# Side-chain replacements in a minibinder against a nucleotidyltransferase domain

The target, a nucleotidyltransferase domain from Coriobacteriia, has the sequence: MNHLRLIDILDSNLELFSQFDHVYLFGSALSASGLSAGSDIDLLLLYSKYSDQLVSGCEQISQKLGNETGRVVDLTVLGIDEERHVGFLDRISPHYRKIK

The starting minibinder, of 86 residues, has the sequence: QKKKKKRPPYIIIGTGKPRGPIIHFKITYTSSKDPEPRTVEVELENIPPHYIDIARSLGRAIARENDLDDDVRFVIIVTFKPPPDQ

Co-folded model of the target and the binder:
Amino acid sequence: MNHLRLIDILDSNLELFSQFDHVYLFGSALSASGLSAGSDIDLLLLYSKYSDQLVSGCEQISQKLGNETGRVVDLTVLGIDEERHVGFLDRISPHYRKIK
Amino acid sequence: QKKKKKRPPYIIIGTGKPRGPIIHFKITYTSSKDPEPRTVEVELENIPPHYIDIARSLGRAIARENDLDDDVRFVIIVTFKPPPDQ
């Protein structure tokens, strides 16, 4: 799987992310060399209001994208204010890509 | 048939609550060796800034301790708590 195909898979599945305000791809799958080496897929999902339905939604995301990419799909899920407090995006900047 | 050890897939969910001094990790996992979900709970005090990385390290430790492989699924719920009343 190459980078363009990964982005196409993510863009074709935007409905999976309906519970989330923002979605970011990060980690070694950002690069063609990481994808060629068989890297896992790392997504950061940001929500505005927590609900127990987030858990089942995330399991669906991981399963469906795992099936389509043939890769392990890891999800890091934070509230928007929580992400601001931990500085997750600041720590990985500029090595992320906004999907939603 | 392949015995490739990969890190297990993770779903790590922060509950969005303001930070307290205690961070609680509720780690639920399912593997092909035992289809019934299992749960491990861990609490740490004096939360480090990288608690998401700690959640992943706890998942990796559980996978090692139980000889789990890439068919394991982890769901880790991270909650901030005030100090215990006791």

All structures and binding effects described here are computed, and none has been measured.

The site centres on a target strand running from Val73 to Gly79. The binder's first strand pairs with it, through backbone hydrogen bonds from Tyr10, Ile12 and Gly14 to target Leu75 and Val77. Binder Ile11 and Ile13 rest against the neighbouring target helix. The binder's first helix contributes Tyr51, Ile52, Asp53 and Arg56, whose target partners include Glu82, Phe88, Arg91 and Asp42, respectively.

Each variant is made from, and compared with, the best design so far, called the parent.

## 1. I11M and H50E

In the binder, Ile11 lies against target Cys58 and Glu59, while loop residue His50 grazes target Arg91. Replacing both is predicted to be severely damaging. The variant cannot be placed reliably on the target. Flexible methionine may support the strand less well than β-branched isoleucine, but the effects of the two replacements cannot be separated.

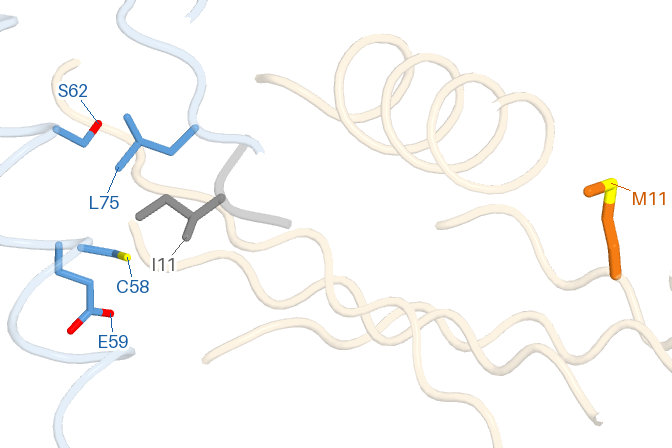
I11M overlaid on the parent's pose, with the old side chain gray, the new one orange, and target Cys58, Glu59, Ser62 and Leu75 blue. Dashes in these pictures mark polar contacts in a single prediction; a bond that most other predictions lack is treated as absent in the text.

## 2. Y10K and I13K

Binder Tyr10 hydrogen-bonds through its backbone to target Asp74 and Leu75, and binder Ile13 meets target Val55 and Val77. The variant ranks far lower, with no dependable model of the complex. A charge beside these valines is plausibly costly, although Y10K may contribute.

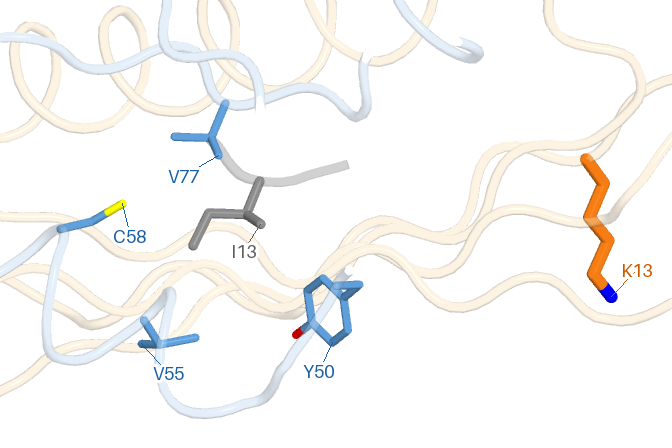
I13K on the parent's pose, with target Tyr50, Val55, Cys58 and Val77.

## 3. T15L and G16K

In the loop after the binder's first strand, Thr15 leans on target Tyr50, and the Gly16 backbone bonds to target Tyr47 and Glu82. The pair of replacements is predicted to impair binding greatly. Its contacts are uncertain, but larger side chains may not fit a loop lying so close to the target.

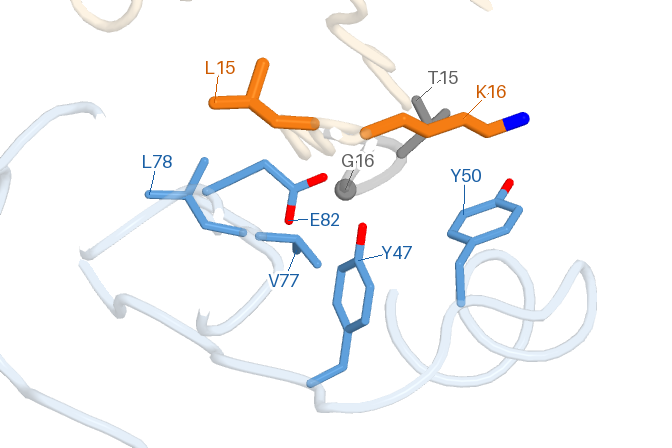
T15L and G16K with target Tyr47, Tyr50, Val77, Leu78 and Glu82.

## 4. T15I and R73S

Binder Thr15 contacts target Tyr50, while Arg73, in the binder's fourth strand, brushes target Gln63. This variant ranks lower. Ile15 still meets Tyr50, but Ser73 has no lasting partner, and binder Gly16 loses its hydrogen bonds to target Tyr47 and Glu82. The bulkier isoleucine may displace the loop, though R73S could share responsibility.

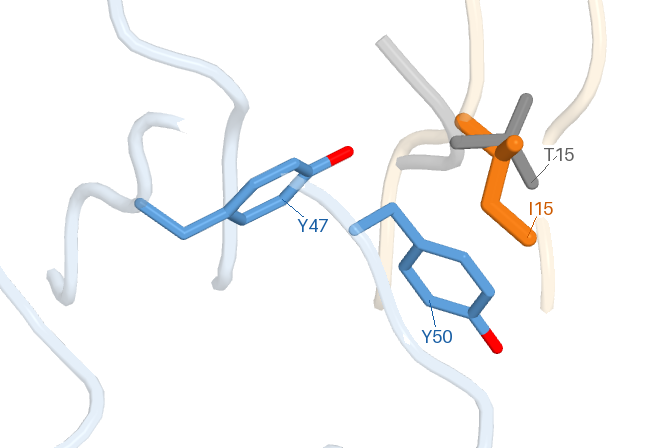
T15I with target Tyr47 and Tyr50.

## 5. I13L and F80R

Binder Ile13 sits against target Val55 and Val77, and Phe80, in the binder's fourth strand, just reaches target Glu82. Binding is predicted to diminish sharply, and no trustworthy arrangement emerges. Leucine is still hydrophobic, so either shape matters at position 13 or the arginine is disruptive, perhaps to the binder's own fold.

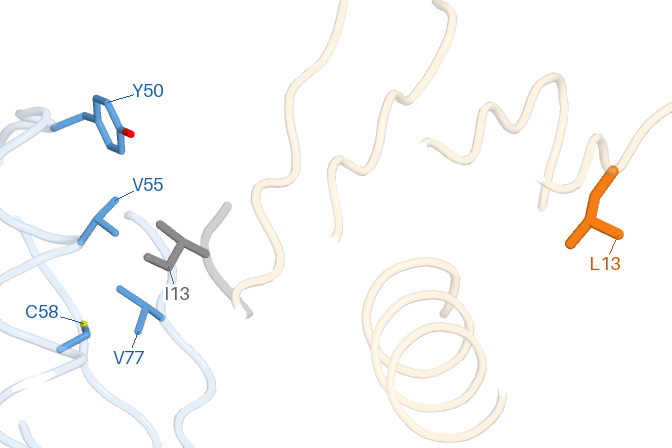
I13L on the parent's pose, with target Tyr50, Val55, Cys58 and Val77.

## 6. I13L and G16K

These replacements alter binder Ile13, beside target Val55 and Val77, and binder Gly16, bonded to target Tyr47 and Glu82. Together they are predicted to be highly damaging, leaving the bound position unresolved. Strand packing and loop geometry may both suffer, but neither effect is isolated.

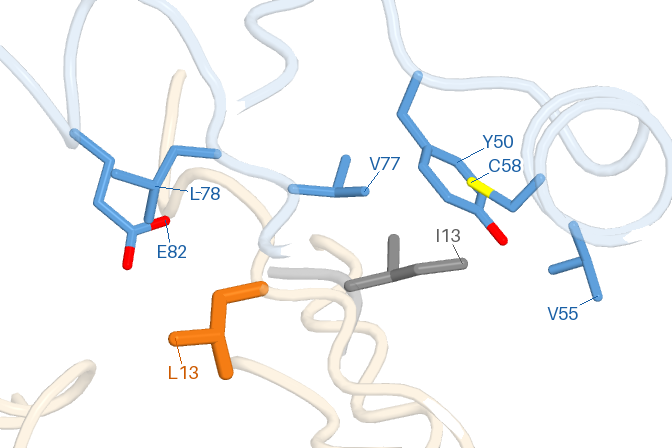
I13L with target Tyr50, Val55, Cys58, Val77, Leu78 and Glu82.

## 7. G16L

Binder Gly16, whose backbone bonds to target Tyr47 and Glu82, is replaced alone. The variant ranks far lower. Leu16 only skims those residues, and the hydrogen bonds are gone. Lacking a side chain, glycine probably permits a close approach or a backbone turn that leucine cannot, which would also fit the G16K variants.

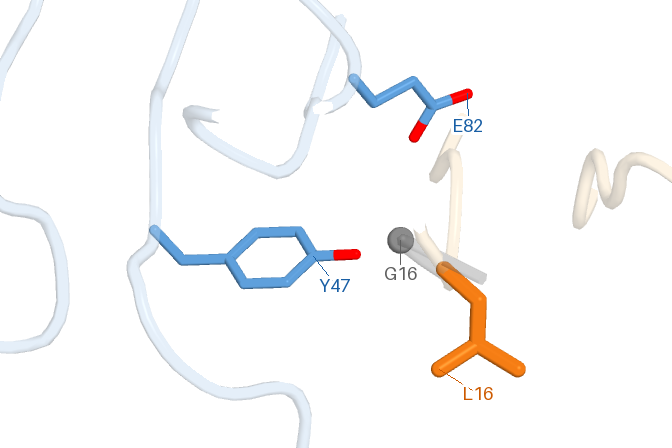
G16L with target Tyr47 and Glu82.

## 8. Y10K and T15F

Binder Tyr10 makes backbone bonds to target Asp74 and Leu75, and binder Thr15 rests on target Tyr50. The combination is predicted to impair binding severely, and yields no reliable complex. Phenylalanine may crowd the loop, as suspected for leucine and isoleucine, but the share due to Y10K is unknown.

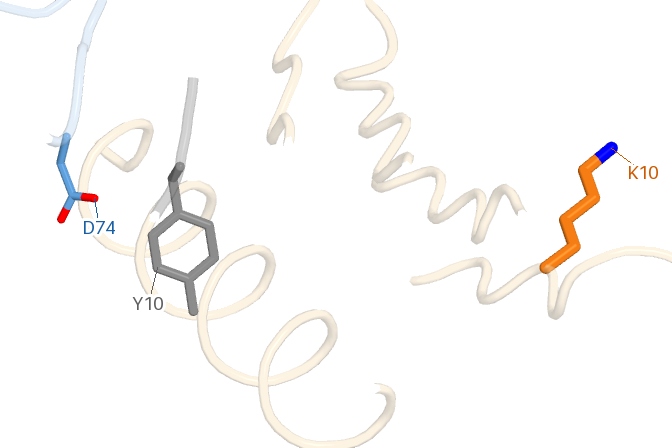
Y10K on the parent's pose, with target Asp74.

## 9. I11W and Y51K

Binder Ile11 touches target Cys58 and Glu59. Tyr51, in the binder's first helix, hydrogen-bonds to target Glu82 and covers target Val86. Replacing both is predicted to diminish binding greatly. No credible placement is found. Tryptophan may be too large against the target helix, and lysine may be a poor substitute for the aromatic ring on Val86.

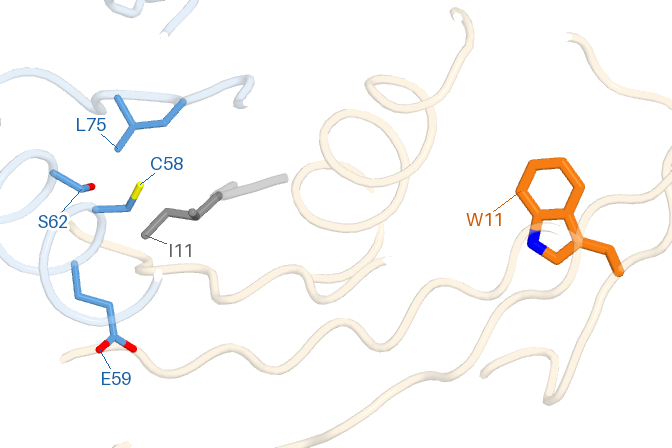
I11W on the parent's pose, with target Cys58, Glu59, Ser62 and Leu75.

## 10. I13Q

Binder Ile13 makes nonpolar contact with target Val55 and Val77. Glutamine here is predicted to be very damaging by itself, and the complex cannot be modelled with confidence. The valines offer a polar amide no side-chain hydrogen bonds, so the patch probably needs a well-fitting hydrophobic partner. This reading is compatible with the lysine and leucine variants.

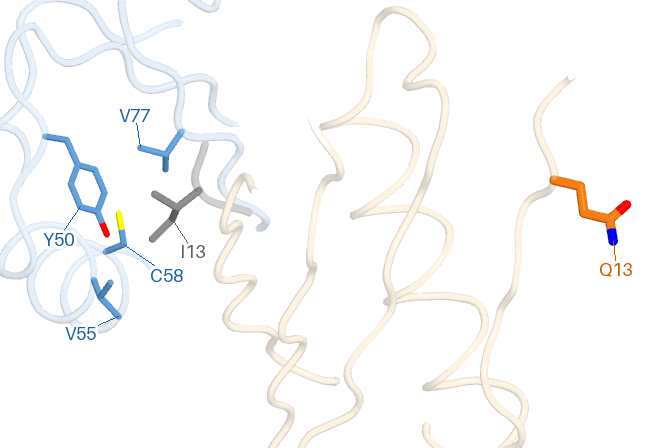
I13Q on the parent's pose, with target Tyr50, Val55, Cys58 and Val77.

## 11. P8L

Pro8, early in the binder's first strand, has no persistent target contact. Its replacement is predicted to improve binding, and the variant becomes the parent. Leu8 only grazes target Val72, while binder Arg56 gains a salt bridge to target Asp74. So light a touch by leucine explains little. Removing proline, which restricts the backbone and lacks an amide hydrogen, may let the strand settle better.

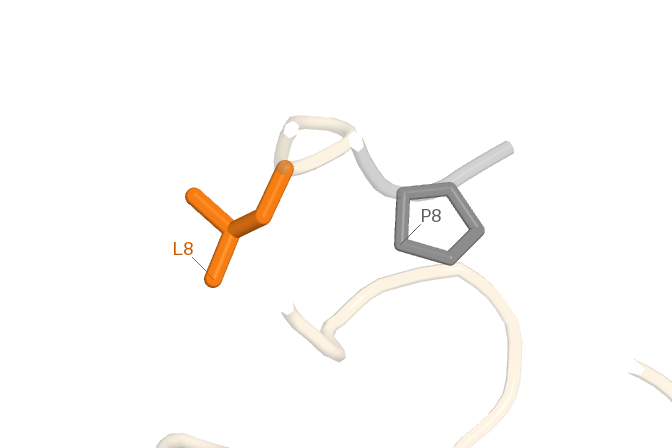
P8L, with no target residue near enough to draw.

## 12. K17P and H50D

In this parent's loops, Lys17 lightly touches target Glu82 and His50 lies against target Arg91. The double replacement is predicted to be advantageous and is carried forward. Pro17 nestles against target Asp81, Glu82 and His85, whereas Asp50 has no stable contact. Binder Gly16 loses its bond to target Tyr47, and binder Pro18 its packing with Glu82. Proline's added contact and rigidity may outweigh these losses, although H50D could also contribute.

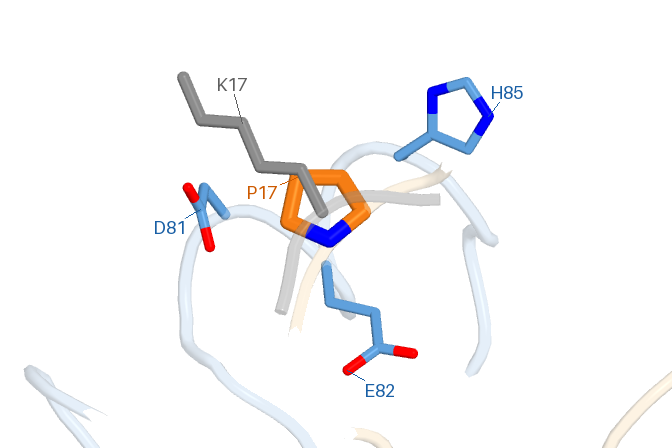
K17P with target Asp81, Glu82 and His85.

## 13. P9S and Y10F

Binder Pro9 skims target Ser62, Val72, Val73 and Asp74, and the backbone of binder Tyr10 bonds to target Asp74 and Leu75. These replacements are predicted to boost binding, and both enter the parent. Phe10 keeps the backbone bonds, and Ser9 keeps the light contacts except that with Ser62. Binder Thr15 gains a backbone bond to target Glu82, while binder Arg7 loses its salt bridge to target Asp40. Freeing the strand of another proline may ease pairing, but removal of the tyrosine hydroxyl could also matter.

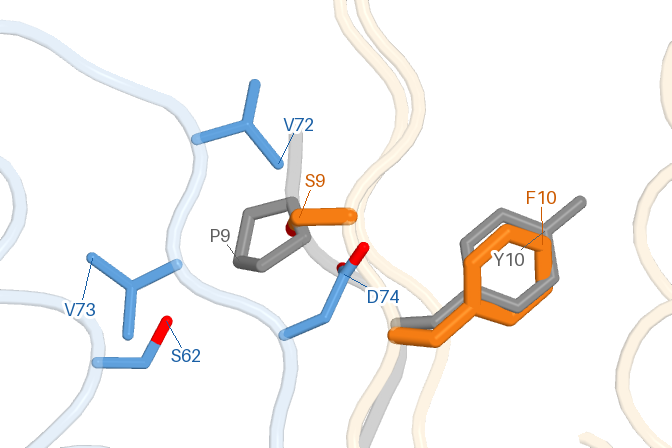
P9S and Y10F with target Ser62, Val72, Val73 and Asp74.

## 14. K4R and P17L

Binder loop residue Lys4 has no regular target partner, while Pro17 sits against target Asp81, Glu82 and His85. The variant ranks about level with the parent, which is retained. Arg4 remains unengaged, and Leu17 packs against Asp81 and His85 only. Binder Gly16 regains its bond to target Tyr47 as binder Thr15 loses its bond to Glu82, changes that may offset each other.

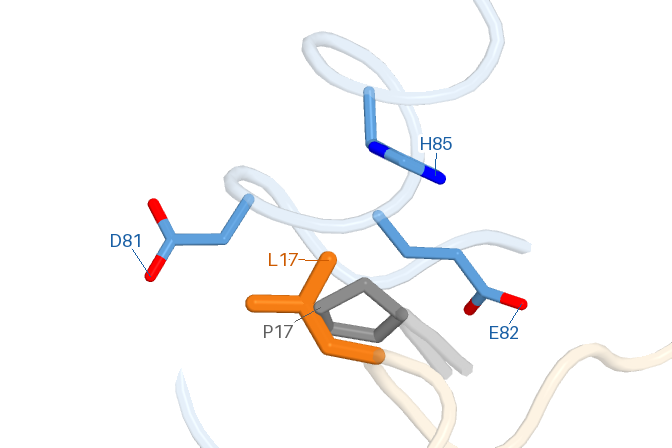
P17L with target Asp81, Glu82 and His85.

## 15. K33S and P49T

Lys33 and Pro49 occupy binder loops without sustained target contact. Their replacement is predicted to be tolerated, with no gain, so the parent stands. Neither new residue engages the target, which probably explains the result. Binder Ile52 loses its contact with target Leu78 at no evident cost.

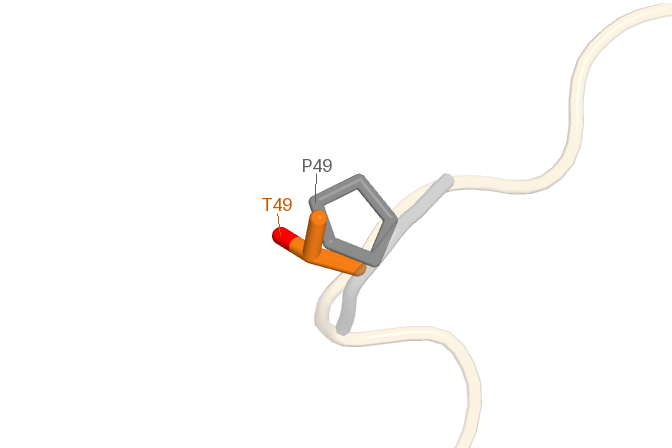
P49T, with no target residue within drawing distance.

## 16. P49T and D69T

Binder Asp69, like Pro49, is a loop residue with no consistent target partner. Predicted binding is essentially unchanged, and the parent is kept. Neither threonine forms a lasting contact, suggesting that these positions matter little to the interface.

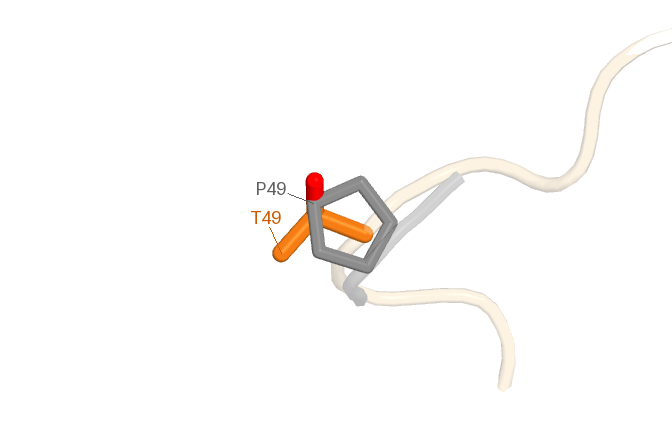
P49T, without any target residue close enough to show.

## 17. P17L

Binder Pro17, resting on target Asp81, Glu82 and His85, is replaced alone. The variant ranks about the same and is not adopted. Leu17 retains Asp81 and His85, and binder Gly16 regains its bond to target Tyr47. Binder Ile13 loses contact with target Tyr50, and binder Thr15 its bond to Glu82. Proline's rigidity thus seems dispensable when another nonpolar side chain covers this surface.

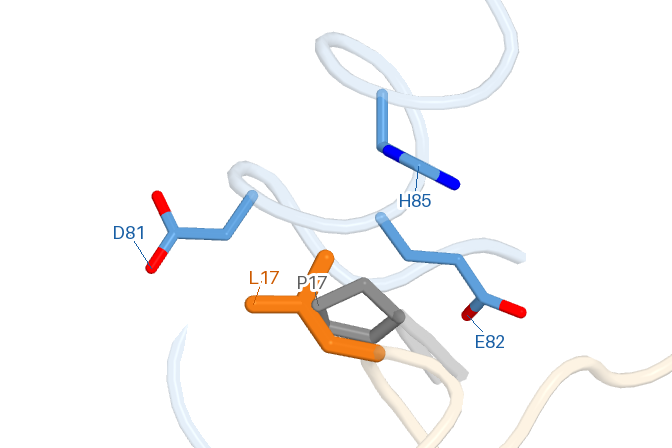
P17L beside target Asp81, Glu82 and His85.

## The final design and the target's preferences

The best design is variant 13, carrying P8L, P9S, Y10F, K17P and H50D. It ranks far higher than the start, and its interface is predicted with confidence.

Its sequence is: QKKKKKRLSFIIIGTGPPRGPIIHFKITYTSSKDPEPRTVEVELENIPPDYIDIARSLGRAIARENDLDDDVRFVIIVTFKPPPDQ

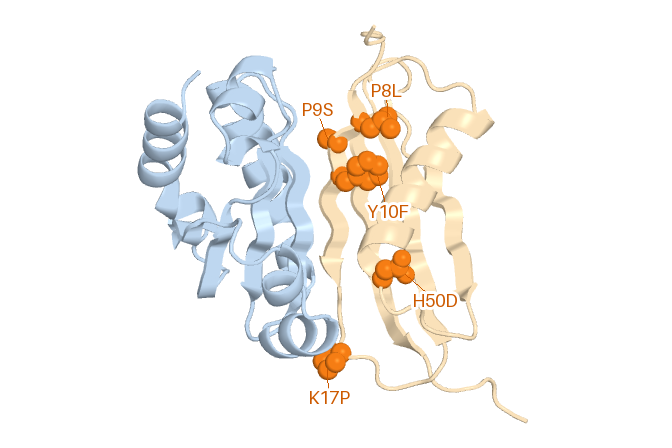
The final complex, with the target pale blue, the binder pale orange, and side chains that differ from the start as orange spheres.

The predictions favor a binder strand whose residues 10, 12 and 14 pair through the backbone with target Leu75 and Val77. Isoleucine suits position 11, against target Cys58, Glu59 and Leu75, and position 13, against target Tyr50, Val55 and Val77. Earlier in the strand, the preferred design has Leu8, Ser9 and Phe10, free of proline.

In the following loop, the models favor a small Thr15 and Gly16, both bonding through the backbone to target Glu82, then proline or leucine at 17 against target Asp81 and His85. The binder helix supplies aromatic Tyr51 to target Glu82 and Val86, hydrophobic Ile52 to target Leu78, and salt bridges from Asp53 to target Arg91 and from Arg56 to target Asp74. No variant isolates these helix contributions.

The clearest predicted liabilities are polar glutamine at 13 and bulky leucine at 16, each very damaging alone. Larger residues at 15, methionine or tryptophan at 11, leucine at 13, and lysine at 10, 13, 16 or 51 also warrant caution, although that evidence comes only from paired replacements.